A binder for this site on a class I SAM-dependent methyltransferase from Bacillaceae has to satisfy mixed chemistry. Aromatic rings and prolines offer surfaces for packing, but they lie among acidic side chains and loop backbone whose polar groups are costly to bury without a partner. The starting design, a 63-residue minibinder, meets this surface with its second and third helices.

Target sequence: MKFRDSNMPTEELWDSFFDPKHVLDEMEFTKGIEHYIDICCGYGTFLIPASTLVSGNAVGIDIDIHYLEICKKNIATHSLKNAHLICGDMRSSKTIEEVQSIVPKAKYVSLFNILHCENPIELLKIAAKLVTEDGKIGVIHWIYADTPRGPALNIRPKSEDIIKWATEVGLSLKKQVELPPYHFGLIFEKQI

Starting binder: SLEEYFDRMLRGIENPIELIREFYRFYRRFKRLEKSGRATPEAREEFKAFYRAFLRRAMELER

The predicted pose of the binder on its target:
Amino acid sequence: MKFRDSNMPTEELWDSFFDPKHVLDEMEFTKGIEHYIDICCGYGTFLIPASTLVSGNAVGIDIDIHYLEICKKNIATHSLKNAHLICGDMRSSKTIEEVQSIVPKAKYVSLFNILHCENPIELLKIAAKLVTEDGKIGVIHWIYADTPRGPALNIRPKSEDIIKWATEVGLSLKKQVELPPYHFGLIFEKQI
Amino acid sequence: SLEEYFDRMLRGIENPIELIREFYRFYRRFKRLEKSGRATPEAREEFKAFYRAFLRRAMELER
């Protein structure tokens, strides 16, 4: 049974938009990164392959319990002992404390497909607090163009908007990449 | 035109996931050229033409 309706999108379709190993490579997610935090991890499209590369713990956070139920199954299927899930609002101090109880700070923190939210600067501040001084923050977002899926153009940030917001919270852009068909990537580090 | 050729090639694909797999086949070939320093202006225009045809077909299938 039964939650298959005739509508798109499915986990399968979403996962088809990415070649996750290629994307992580383009996003400078190197093998052996000590810890990883995936803010708004969804189905685990990136969390799961990233967990095979991390030399410590990987923590995925999402507010949507239904995505995390799917993600949990995928973690179990891959026998990933270092992947952990937290259901919560990442802007909540309770959720941040839960994350930090597993990973106090991470060498890589990702904000993939989430910065169309109401207060994206707040999420960037949180990522900046959770990343190590020499770590990276990865951002992936939908291109600012007509695509068959993704957030509506009127709420979709441009890459220059995200760069501006990141700069305001003490981050500097290290690299911008294209992630076709529908996305781009930005890699930030902390500015001292 | 090259874009019309790609339009015709992609018209036979009815499954959005198959369409995206075809995109990745073409994209990976282009990326290999780019990383090896062999991405000529012609190769870049070919990929742009393919990408435009891909996006047009994707919109048809998913609207």
């Amino acid at each position: 049974m039964k939650f298959r309706d005739s509508n798109m999108p499915t986990e399968e379709l979403w996962d088809s938009f990415f070649d996750p190993k290629h994307v992580l490579d383009e996003m400078e997610f190197t093998k052996g990164i000590e810890h990883y935090i995936d803010i708004c991890c969804g189905y685990g499209t990136f969390l799961i392959p990233a967990s095979t590369l991390v030399s410590g713990n990987a923590v995925g956070i999402d507010i949507d319990i239904h995505y995390l139920e799917i993600c949990k199954k995928n973690i179990a299927t891959h026998s990933l002992k270092n992947a952990h899930l937290i259901c919560g609002d990442m802007r909540s101090s309770k959720t941040i404390e839960e994350v930090q109880s597993i990973v106090p700070k991470a060498k890589y923190v990702s904000l993939f497909n989430i910065l169309h939210c109401e207060n994206p600067i707040e999420l960037l501040k949180i990522a900046a607090k959770l990343v190590t001084e020499d770590g990276k923050i990865g951002v992936i977002h939908w291109i600012y163009a007509d695509t068959p899926r993704g957030p509506a153009l009127n709420i979709r940030p441009k890459s220059e908007d995200i760069i501006k917001w990141a700069t305001e919270v003490g981050l500097s852009l290290k690299k911008q990449v294209e992630l076709p068909p529908y996305h781009f990537g930005l890699i930030f580090e902390k500015q001292i | 035109s090259l874009e019309e050729y790609f339009d015709r090639m992609l018209r036979g694909i009815e499954n959005p996931i198959e369409l995206i797999r075809e995109f990745y086949r073409f994209y990976r070939r282009f990326k290999r050229l780019e990383k090896s320093g062999r991405a000529t202006p012609e190769a870049r225009e070919e990929f742009k033409a393919f990408y435009r045809a891909f996006l047009r077909r994707a919109m048809e299938l998913e609207r």

All structures and binding effects here come from computation, and only experiments could confirm them. Each trial mutates the binder and is compared with the baseline, the best design up to that point.

## Trial 1: A58F

A58F is predicted to weaken binding greatly. In the baseline, this helix 3 alanine only grazes the target's P148 and Y182. With phenylalanine, the complex cannot be modelled reliably, so the new contacts are unknown. A plausible reading is that the gap is too small for a ring. The baseline stays.

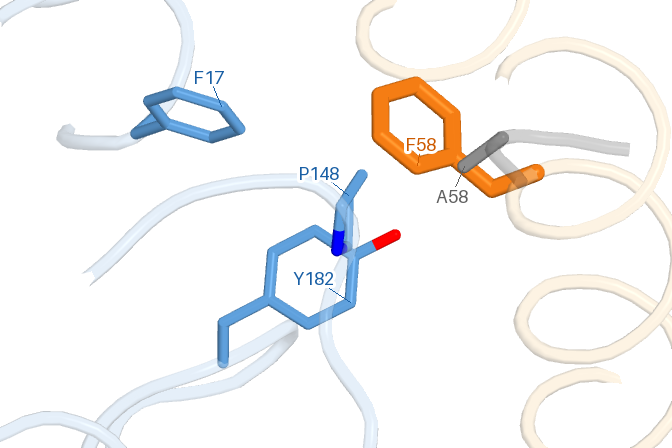
A58F near target F17, P148 and Y182, with the old side chain in gray, the new one in orange and target residues in blue. Throughout, dashed lines are the polar contacts of just the one model drawn; the description keeps to bonds found in a majority of the models.

## Trial 2: Y24I

Y24I is expected to reduce affinity sharply and is discarded. The helix 2 tyrosine hydrogen-bonds to the backbone of target F17 and D19 while packing against F17, F18 and D19. The variant has no dependable binding arrangement. Isoleucine offers neither a flat ring nor a side-chain hydrogen bond, and this loop may require both.

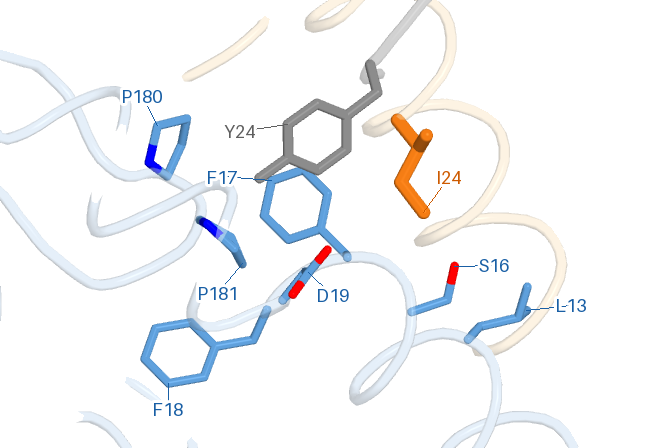
Y24I beside target S16, F17, F18 and D19.

## Trial 3: I17V

I17V leaves predicted binding essentially unchanged. Isoleucine, early in helix 2, rests on target E12, L13 and S16, whereas valine, one carbon smaller, keeps only the L13 contact. The extra reach apparently contributes little. With no gain, the mutation is not adopted.

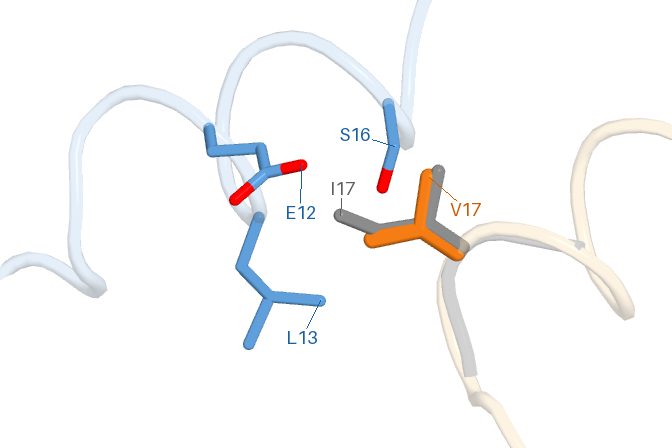
I17V against target E12, L13 and S16.

## Trial 4: Y24H+E62M

The Y24H+E62M variant is predicted to bind far more weakly. Histidine replaces the tyrosine that engages the target's F17–D19 backbone. Methionine replaces a helix 3 glutamate that packs on target P148 and pairs with R149, and being uncharged it cannot keep that salt bridge. No trustworthy complex emerges, and this trial alone cannot divide the loss between the mutations. The pair is dropped.

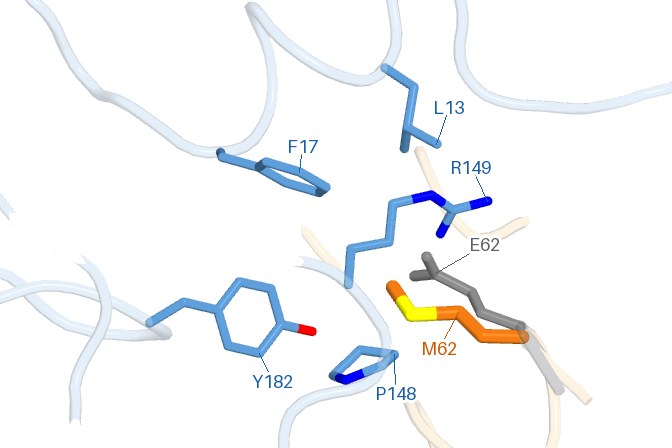
E62M near target P148 and R149, with the variant laid onto the earlier design's pose.

## Trial 5: K31E+F54P

K31E+F54P is expected to reduce affinity severely, leaving the baseline in place. Binder K31 on helix 2 brushes target E26, while F54 on helix 3 packs against P181 and Y182. The variant's placement is too uncertain to read, but either mutation could do harm. Glutamate brings negative charge toward an acid, and proline removes both a ring and a backbone hydrogen bond that supports the helix.

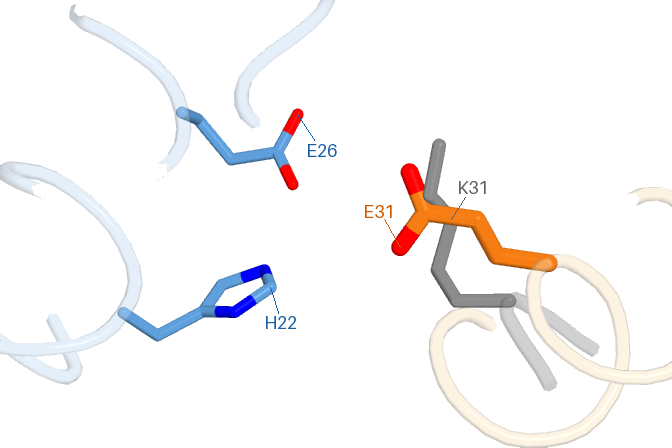
K31E near target H22 and E26.

## Trial 6: Y24H

On its own, Y24H is predicted to strengthen binding, and it becomes the baseline. Where tyrosine bonded to the backbone of target F17 and D19, histidine bonds to that of S16 and F17 and still packs on F18. The shorter polar ring seems to fit this loop better. The result also suggests that the loss in trial 4 comes from E62M, alone or in combination with the histidine.

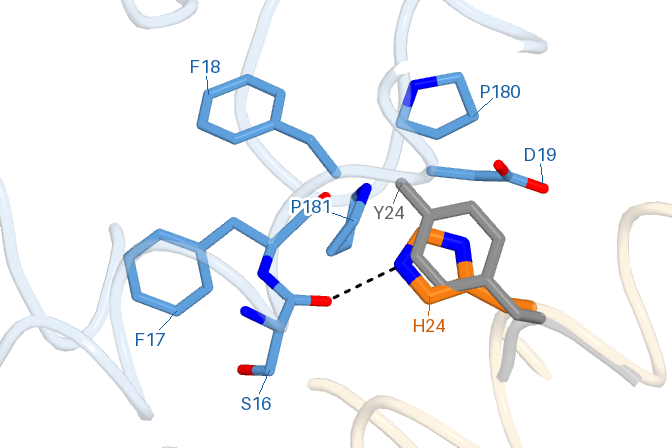
Y24H beside target S16, F17, F18 and D19.

## Trial 7: H24N

H24N is predicted to weaken binding. Asparagine loses histidine's backbone hydrogen bonds and its packing on target F18, keeping only a faint contact with S16. A new salt bridge between binder K31 and target E26 does not compensate. Polarity alone appears insufficient without a ring's reach and surface, so histidine stays.

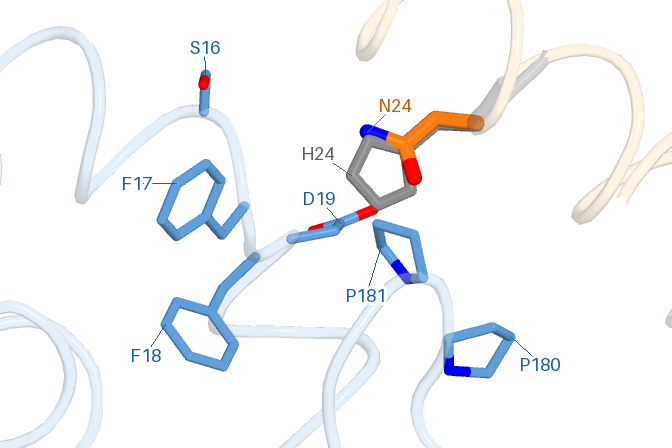
H24N beside target S16, F17, F18 and D19.

## Trial 8: K35P+F54Y

Expected affinity is about the same with K35P+F54Y. On helix 2, proline gives up the lysine's marginal contact with target E26. On helix 3, tyrosine preserves the packing against P181 and Y182 and adds a hydrogen bond to Y182. Both effects may be small, or they may cancel. Neither mutation is carried forward.

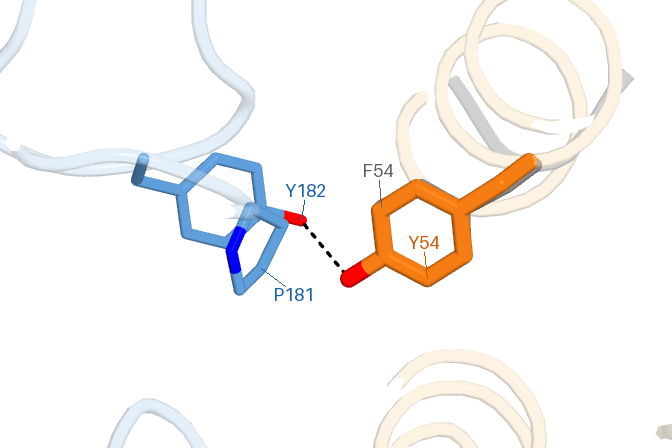
F54Y against target P181 and Y182.

## Trial 9: R28L+L55P

R28L+L55P is expected to reduce affinity and is set aside. Leucine on helix 2 trades the arginine's salt bridge with target D19 for packing against D19 and H22. Proline on helix 3 loses the light contact of L55 with target Y182. Binder Y51, one turn away, also loses its packing and backbone hydrogen bond with P181, which hints at a distorted helix. That distortion, the missing charge pair or both could be responsible.

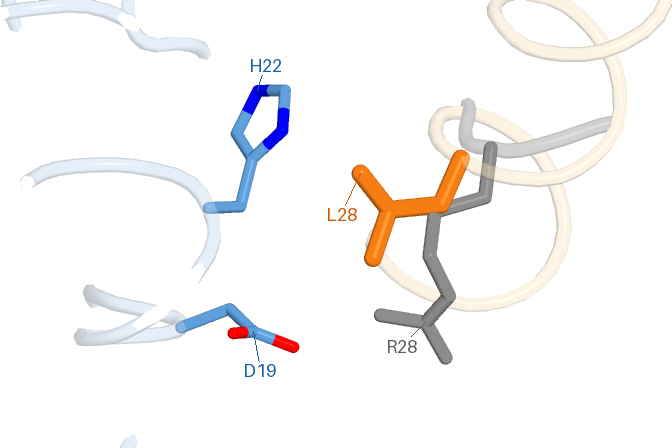
R28L near target D19 and H22.

## Trial 10: I20N

With I20N, the binder is predicted to bind more tightly, and the mutation joins Y24H in the baseline. The helix 2 isoleucine only packs against target S16 and F17, whereas asparagine keeps these contacts and hydrogen-bonds to S16. Elsewhere, binder R21 gains a salt bridge with target E12, and binder Y51 settles against P180. The likely advantage is that an amide fills similar space while giving the serine a polar partner.

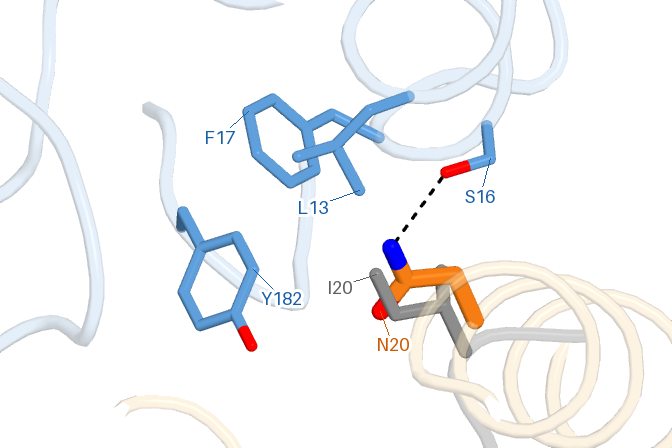
I20N among target L13, S16, F17 and Y182.

## Trial 11: N20S+M59Y

N20S+M59Y is predicted to weaken binding. Serine still touches target S16 but loses the hydrogen bond to it and the contact with F17. On helix 3, tyrosine keeps methionine's packing on target T147 and P148 and adds hydrogen bonds to D146 and the T147 backbone. Binder Y51 loses contact with P180. Serine may be too short, although the tyrosine could also carry a cost despite its new bonds. The baseline is retained.

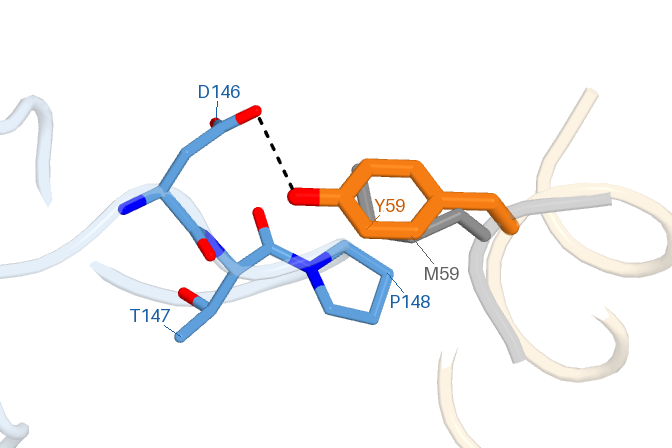
M59Y against target D146, T147 and P148.

## Trial 12: F47Q

F47Q makes no appreciable difference to predicted binding and is not kept. The helix 3 phenylalanine only skims target P180, and glutamine makes no persistent contact. Binder Y51 also loses its packing on P180. Position 47 appears peripheral to the interface.

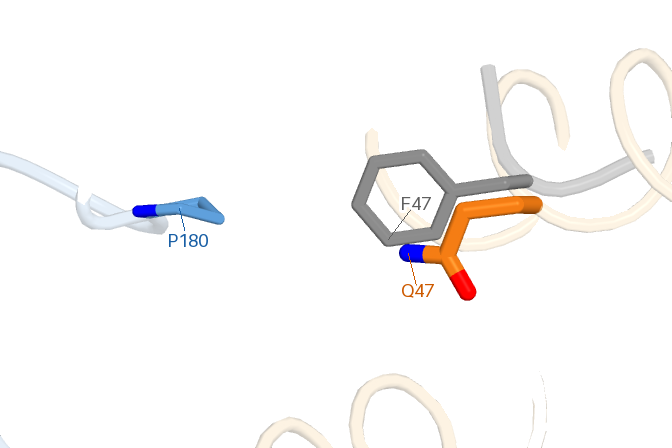
F47Q near target P180.

## Trial 13: I17V+F54H

I17V+F54H is expected to enhance affinity, and both mutations enter the baseline. Valine here retains isoleucine's contacts with target E12, L13 and S16. Histidine packs on P181 and Y182 as phenylalanine does, and adds a hydrogen bond to Y182. Binder N20 now bonds to Y182 too, and A58 packs against P148 and Y182, though N20 leaves F17 and binder K35 loses a salt bridge with target E26.

Since I17V was neutral in trial 3, histidine is the likelier contributor, but it is never tested alone. Tyrosine at position 54 also bonded to Y182 without a net gain in trial 8, so histidine's smaller size may matter.

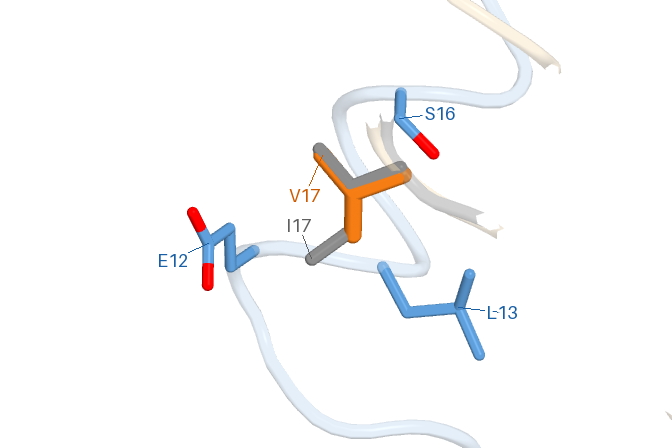
I17V against target E12, L13 and S16.

## Trial 14: H24D

The H24D variant is predicted to bind much more weakly, and histidine is kept. Aspartate gives up the backbone hydrogen bonds to target S16 and F17 and the packing on F18 and D19. It also places a negative charge close to D19, and this repulsion plausibly explains why it fares worse than the similarly sized asparagine. Among other shifts, binder Y27 gains a hydrogen bond to target H22, while N20 loses its bond to Y182.

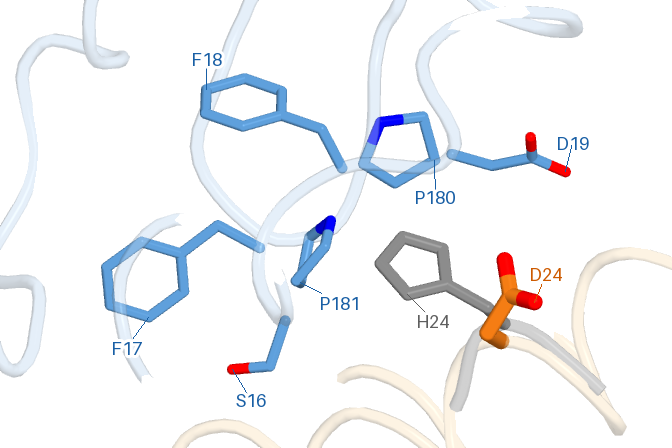
H24D beside target S16, F17, F18 and D19.

## Trial 15: M59Q

M59Q is expected to reduce affinity. Methionine lies across target D146, T147 and P148, but glutamine makes only glancing contact with D146. Binder A58 loses its packing on P148 and Y182, and N20 exchanges its Y182 hydrogen bond for contact with F17. The two side chains are similar in length, so methionine's nonpolar surface probably helps hold helix 3 against this loop. The baseline stands.

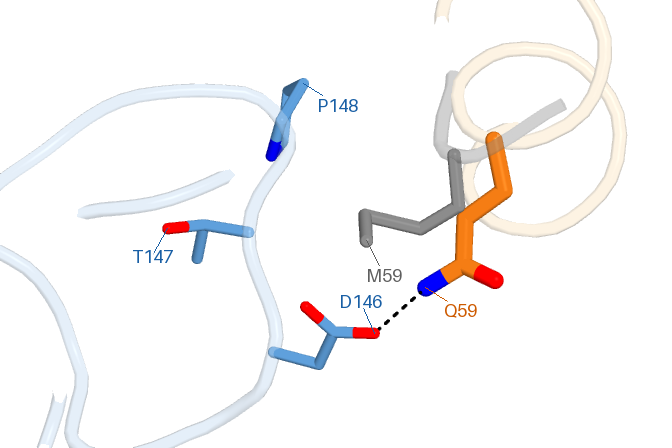
M59Q against target D146, T147 and P148.

## The resulting design

The best design carries I17V+I20N+Y24H+F54H. It is predicted to bind far more tightly than the starting design, and its interface is modelled with confidence.

Final binder: SLEEYFDRMLRGIENPVELNREFHRFYRRFKRLEKSGRATPEAREEFKAFYRAHLRRAMELER

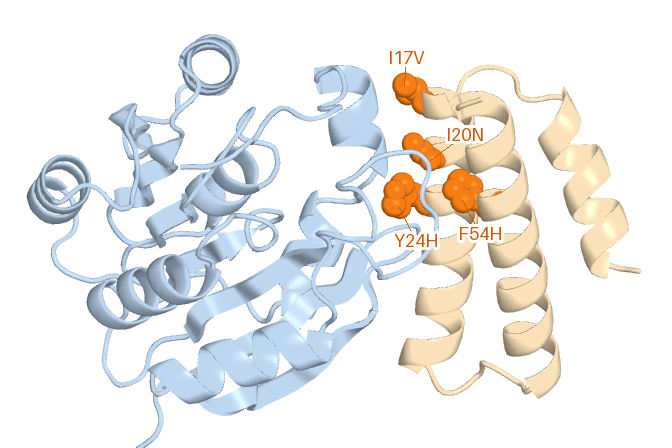
The final complex, with the target in pale blue, the binder in pale orange and the side chains that differ from the start as orange spheres.

## What this target favors

On binder helix 2, the predictions favor histidine at position 24, which both bonds to the backbone of target S16 and F17 and packs on F18. Asparagine suits position 20, reaching target S16 and Y182, and either valine or isoleucine serves at 17. Binder R21, R28 and K35 pair with target E12, D19 and D25, although their individual contributions are not isolated.

The target's P180–Y182 loop is met by rings: binder F23, Y27 and Y51, which are never varied, and a ring at 54, where the best design has histidine. Toward the target's D146–R149 loop, the predictions favor a small residue at binder position 58, methionine at 59 and, less certainly, glutamate at 62.

They disfavor a bulky ring at 58, glutamine at 59, and the ringless side chains tried at 24, especially isoleucine or an acid beside target D19. Prolines within helix 3 also look risky, though they appear only alongside other mutations. Polar groups seem most useful here when they gain a partner while preserving the packing around them.